# Varying a minibinder against a helix-turn-helix regulator

The target is a helix-turn-helix transcriptional regulator from Hyphomicrobiales, or possibly one domain of it.

Target sequence: MNIREIFALNLRTMRNAKGLSQEELAHRADVHRTYVSSLERCVYSPTIDMVDSIAKILGVEAFELLVSKRLSSTRKAVKPNSEPSSDL

The binder has 65 residues and starts as: MPPPLEEAYELLKSGELPEYLRKLWAALERALDRAEARGDVISDEALGAAQREFEREFRKWKASQ

This is the structural model for those sequences.
């Protein structure tokens, strides 16, 4: 998944968890609901300032909108980098 | 540079969009209402088409200013 798809999924998920419609979120962010729809449909890429505004409305940190929930919930096991032989 | 729909919304609020773009904006809003009523906003073809038509005409209008 690319970053725009990650953001769109997180936005939809967290918005629904707060019980906000696209229109309610749009109103709080001072944008039109068609813009929010475009973000969730991956038609638009938000600015950093827009990500921050949405995060505040959702009560989360901006970075949370940009990380994959699947990765965060399924696996955080990072093997130590043994820099063993690289195969040729 | 703001996204087309965000820029257009500011101009709509200030009363600066020409009438034909305001009509297309209203058609876009109706398409969104219908998609929400069908419960399929993410995949709705009519919503996508309405947005593409609005953005196309909005870009033409801006280029003529």
């Amino acid at each position: 998944m690319n970053i725009r798809e990650i953001f769109a999924l997180n936005l939809r998920t967290m918005r629904n968890a707060k019980g906000l419609s696209q229109e309610e979120l749009a109103h709080r962010a001072d944008v039109h609901r068609t813009y929010v729809s475009s973000l969730e449909r991956c038609v638009y890429s938000p600015t950093i300032d827009m990500v921050d505004s949405i995060a505040k409305i959702l009560g989360v940190e901006a970075f949370e909108l940009l990380v994959s929930k699947r990765l965060s919930s399924t696996r955080k096991a990072v093997k130590p980098n043994s820099e063993p032989s690289s195969d040729l | 540079m703001p996204p087309p729909l965000e820029e257009a919304y500011e101009l709509l609020k200030s009363g600066e969009l020409p009438e034909y773009l305001r009509k297309l904006w209203a058609a876009l809003e109706r398409a969104l209402d219908r998609a929400e009523a069908r419960g399929d906003v993410i995949s709705d073809e009519a919503l996508g088409a309405a947005q593409r038509e609005f953005e196309r005409e909005f870009r033409k209008w801006k280029a003529s200013q």

The site centres on the target's helical R33, T34, Y35, S37, S38, E40 and R41, flanked by loop residues V31, H32 and Y44. Every structure and binding effect here is computed, not measured.

Substitutions are always in the binder. Each mutant is compared with the template, the best design so far, which is initially the starting sequence.

## Across the binder's three helices

How would L32→K/V41→L/E55→D change the predicted interaction? L32 lies against target R33, T34 and S37, loop residue V41 against target R41, and E55 hydrogen-bonds to target Y44.

Result: It would weaken it greatly, leaving no reliable pose. A charge replacing leucine or a shortened acid could be responsible, but the effects cannot be separated.

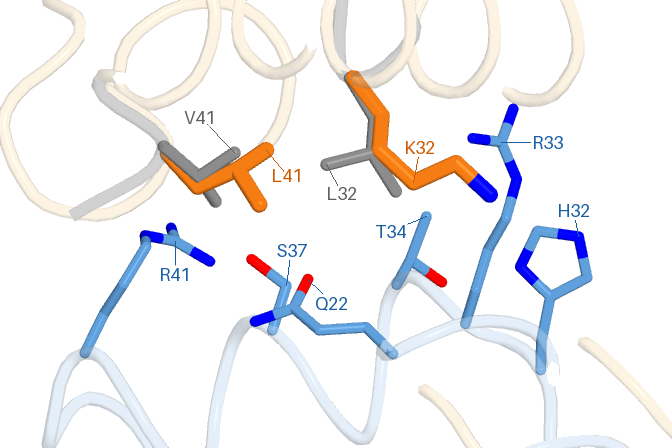
L32→K and V41→L overlaid on the earlier pose near target R33, T34, S37 and R41, with old side chains gray, new ones orange and target residues blue. Throughout, dashed lines are the polar contacts of just the one model drawn; the discussion ignores those that don't recur across predictions.

Does P4→F/E29→I/Q51→E sacrifice predicted binding strength? P4 touches target Y44, E29 hydrogen-bonds to target H32, and Q51 to target S38 and R41.

Result: Yes, predicted strength drops, and the pose is uncertain. Isoleucine cannot make E29's side-chain hydrogen bond, one of several possible causes.

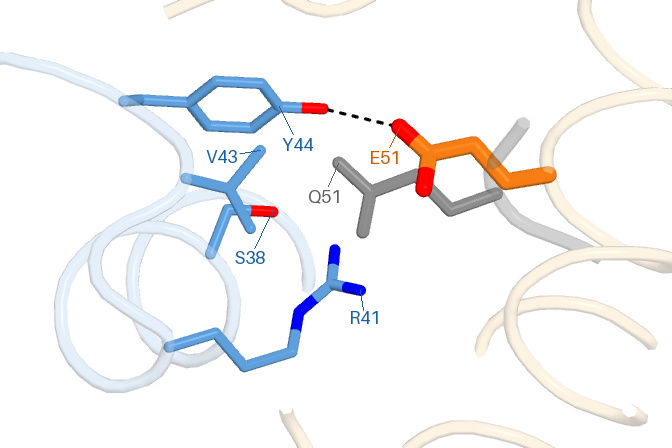
Q51→E with target S38, R41 and Y44.

Does L5→P/Y9→L/E36→A gain or lose predicted affinity? L5 contacts target T34 and makes a backbone hydrogen bond to target Y44. Y9 rests on target V31 and H32, and E36 forms a salt bridge with target R33.

Result: It loses a great deal, with no dependable placement. Proline lacks a backbone NH, leucine has no ring and alanine no charge, so any of them might contribute.

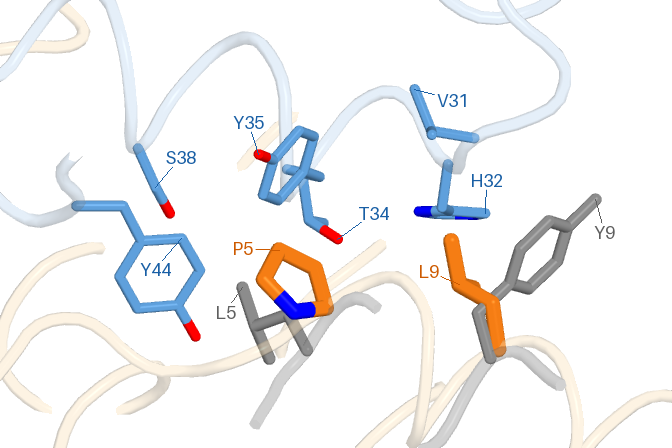
L5→P and Y9→L overlaid on the earlier pose near target V31, H32, T34 and Y44.

Would you expect P3→K/L5→P/I42→L to help the binder engage? P3 meets target Y35 and Y44, L5 meets target T34 and Y44, and I42 meets target R12 and E40.

Result: No, it should hinder engagement severely, and no clear pose emerges. L5→P is common to this mutant and the last, making it a suspect, though it is never tested alone.

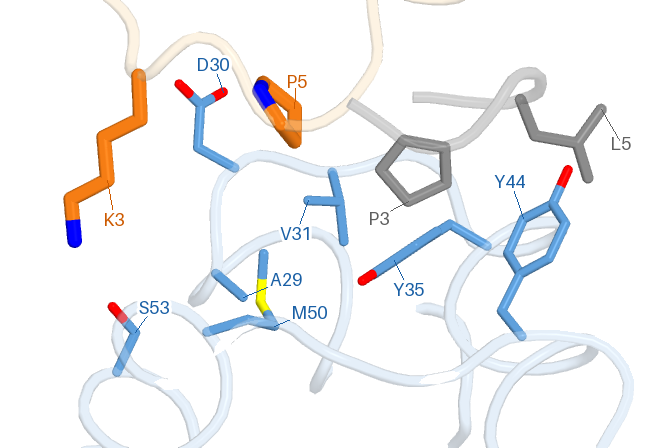
L5→P and P3→K overlaid on the earlier pose near target Y35 and Y44.

With Y9→F/Q51→N/E55→Q, would the modelled binder hold on more firmly? Y9 covers target V31 and H32, Q51 bonds to target S38 and R41, and E55 to target Y44.

Result: No, less firmly, and its position is unresolved. Losing a hydroxyl, some reach and a charge together may cost more than such conservative swaps suggest.

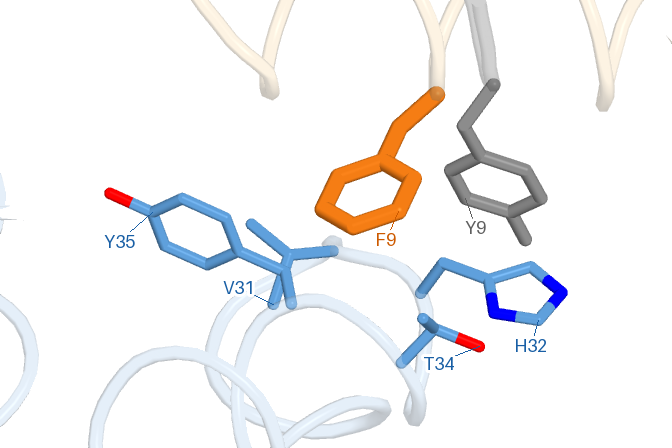
Y9→F with target V31, H32, T34 and Y35.

How would P4→N alone change the predicted interaction? This proline begins the first helix, against target Y44.

Result: It would weaken it, leaving the pose in doubt. Proline probably offers the aromatic ring a rigid, nonpolar surface that asparagine lacks.

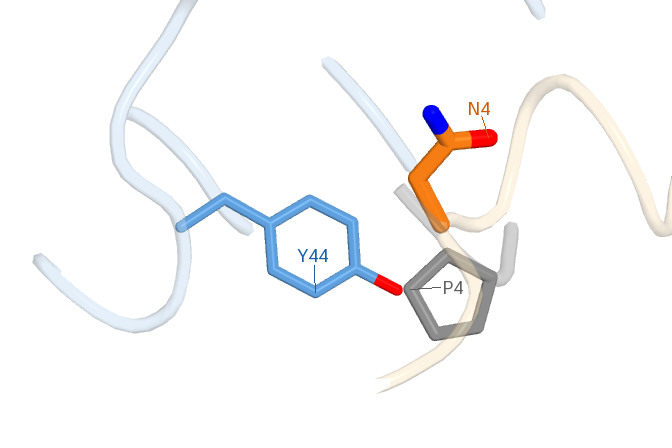
P4→N with target Y44.

## The second helix and the following loop

Does L32→I sacrifice predicted binding strength? L32 sits in the second helix, against target R33, T34 and S37.

Result: Yes, predicted strength falls, with no trustworthy pose. Isoleucine is the same size but branches nearer the backbone, so shape appears to matter.

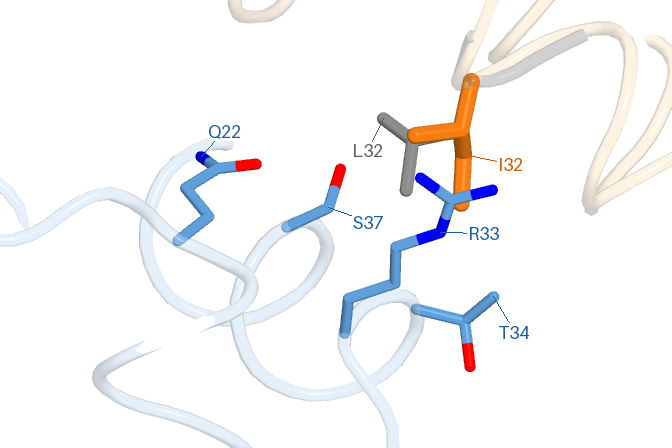
L32→I with target R33, T34 and S37.

Does I42→V gain or lose predicted affinity? This loop isoleucine leans on target R12 and E40.

Result: Neither, so the template stays. Valine only grazes target R12, E40 and R41, while binder E6 picks up contact with target V31. Close packing here may be dispensable.

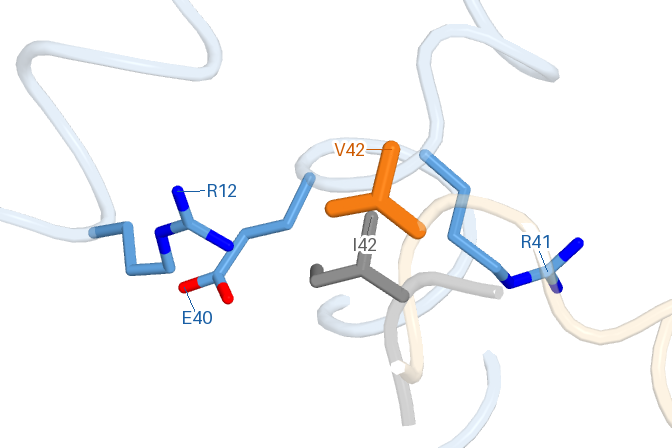
I42→V with target R12, E40 and R41.

Would you expect L32→M to help engagement? It replaces the same leucine facing target R33, T34 and S37.

Result: No, it should hinder it, and the placement is unreliable. Methionine is also hydrophobic, so this position probably needs leucine's particular shape.

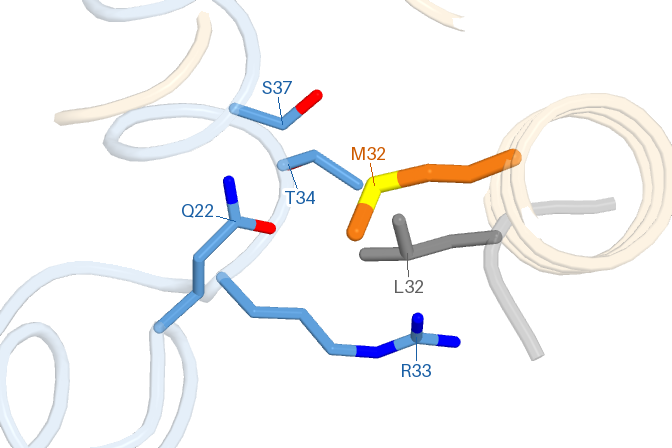
L32→M with target R33, T34 and S37.

With V41→T, would the modelled binder hold on more firmly? The loop valine rests against target R41.

Result: Yes, more firmly, and this mutant becomes the template. Threonine merely brushes target R12, Q22 and R41, so contacts do not explain the gain. Its hydroxyl may suit these polar surroundings.

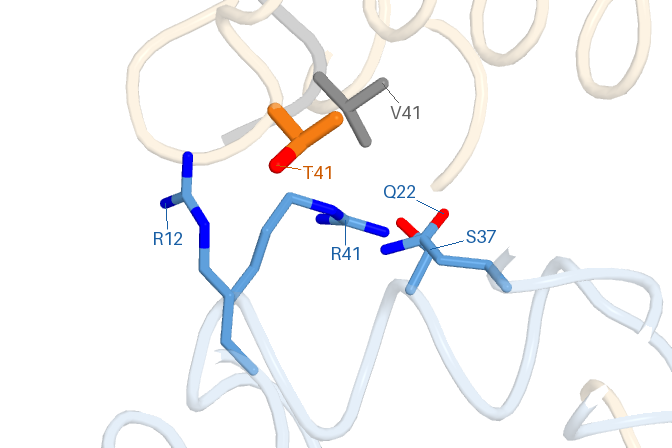
V41→T with target R12, Q22 and R41.

## Around the target's H32, Y35, R41 and Y44

How would P4→E/E29→T/T41→E change the predicted interaction? P4 touches target Y44, E29 bonds to target H32, and T41 lightly contacts target R12, Q22 and R41.

Result: It would weaken it sharply, with no settled pose. Threonine may be too short to reach target H32, but removing P4 or adding charge could also matter.

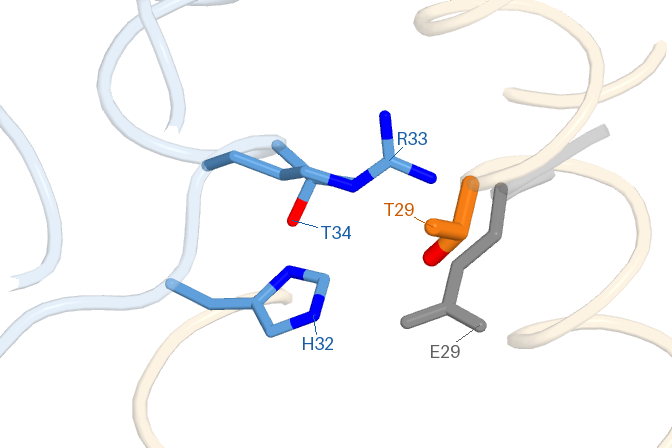
E29→T overlaid on the earlier pose near target H32, R33 and T34.

Does Q51→E alone sacrifice predicted binding strength? In the starting design, this third-helix glutamine hydrogen-bonds to target S38 and R41.

Result: Yes, the predicted loss is large and the pose uncertain. An acid looks attractive beside arginine, but glutamate cannot donate hydrogen bonds as the amide does, and its charge may be costly to bury.

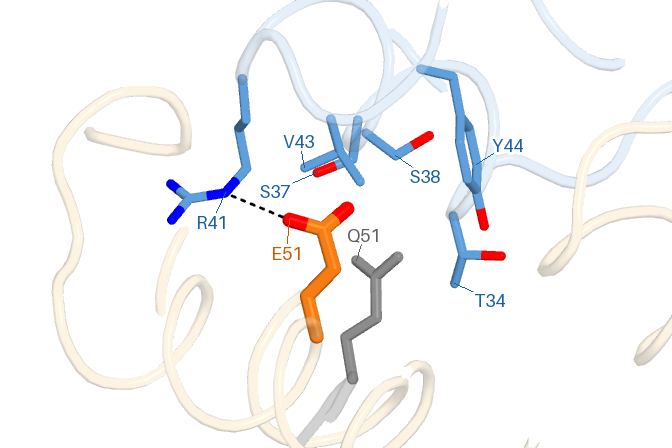
Q51→E with target S38, R41 and Y44.

Does E6→K gain or lose predicted affinity? E6, in the first helix, lies against target Y35.

Result: It gains, and K6 joins T41 in the template. Lysine touches the same tyrosine, so the contacts leave the improvement unexplained.

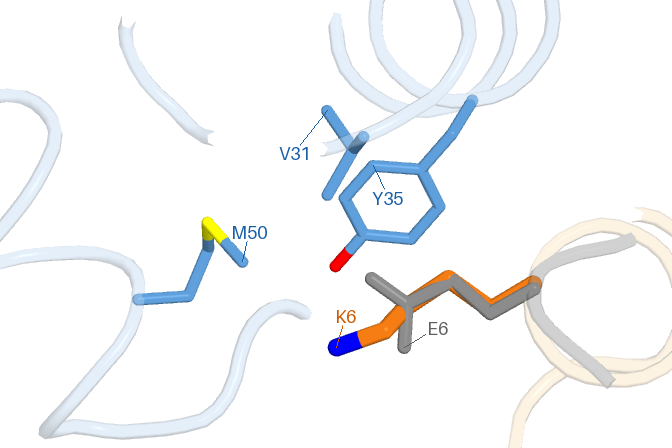
E6→K with target V31, Y35 and M50.

Would you expect E29→D/L32→V/D40→N to help engagement? E29 bonds to target H32, L32 contacts target R33, T34 and S37, and D40 has no lasting target contact.

Result: No, it should hinder it greatly, and no convincing pose remains. Shortening two interface side chains is a plausible cause, though neither substitution is isolated.

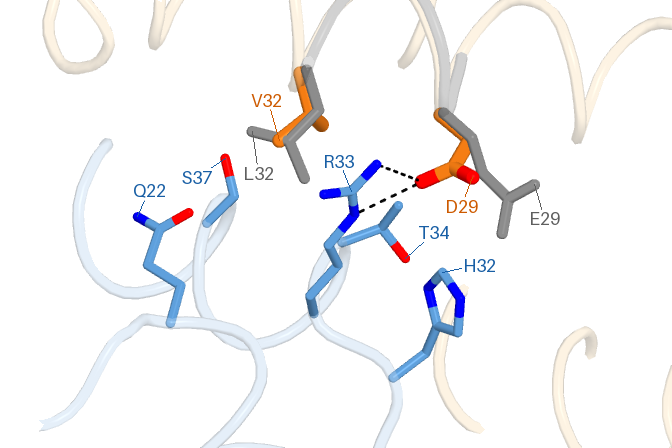
L32→V and E29→D overlaid on the earlier pose near target H32, R33, T34 and S37.

With E55→V, would the modelled binder hold on more firmly? E55 reaches from the third helix to hydrogen-bond with target Y44.

Result: No, far less firmly, and it cannot be placed reliably. Valine has no polar group for that bond, which likely matters here.

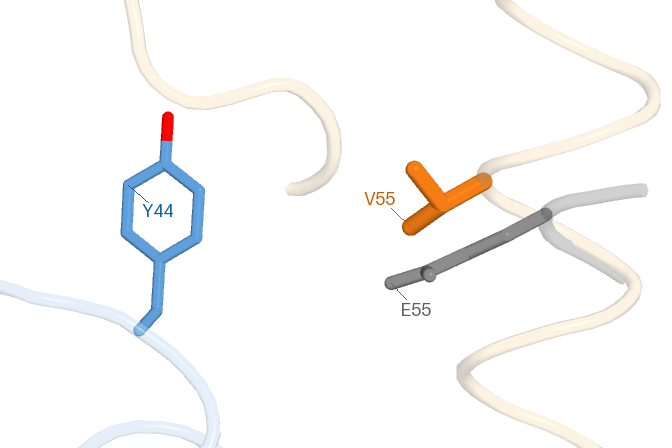
E55→V with target Y44.

How would P3→S/K6→E/Y9→W change the predicted interaction? P3 touches target Y35 and Y44, K6 touches target Y35, and Y9 touches target V31 and H32.

Result: It would strengthen it, and all three substitutions are kept. Each position retains its partners, and binder Q51 gains a hydrogen bond to target Y44. Tryptophan's broader ring may cover the target loop better, but no substitution can take sole credit. The return to E6 shows that lysine is not required.

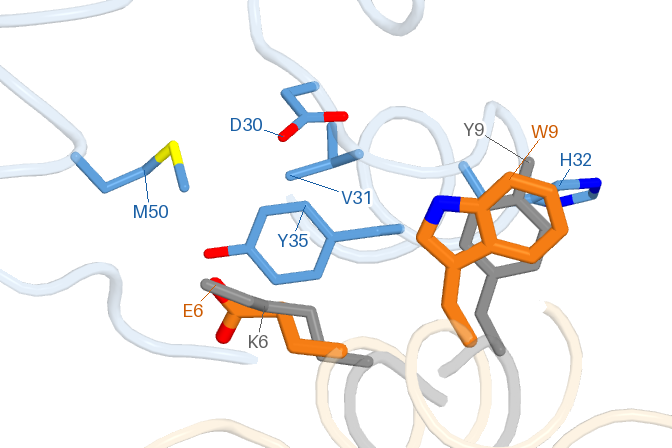
Y9→W and K6→E with target V31, H32 and Y35.

## The whole interface

The best design carries P3→S/Y9→W/V41→T relative to the start. It is predicted to bind far better, with a confidently modelled interface.

Final sequence: MPSPLEEAWELLKSGELPEYLRKLWAALERALDRAEARGDTISDEALGAAQREFEREFRKWKASQ

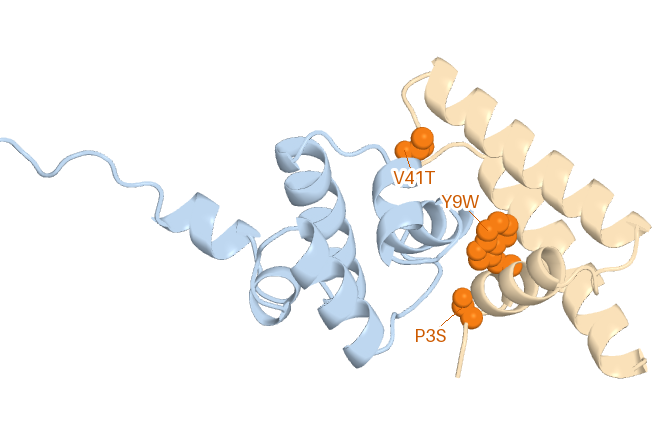
The final complex, with the target pale blue, the binder pale orange and side chains that differ from the start as orange spheres.

What does this target want from a binder? The predictions favor leucine at binder position 32, against target R33, T34 and S37. Around target Y44, they favor proline at 4, a neutral amide at 51 that also bonds to target R41, and glutamate at 55. Single substitutions support all four choices, as well as threonine over valine at 41.

Support is less direct for L5 with its backbone bond to target Y44, a large aromatic at 9 over target V31 and H32, E29 bonding to target H32, and the acids D33 and E36 pairing with target R33. Position 6 accepts glutamate or lysine, depending perhaps on its neighbours, and 42 accepts isoleucine or valine.

The predictions argue against other hydrophobic shapes at 32, asparagine at 4, glutamate at 51, valine at 55 and, more tentatively, proline at 5.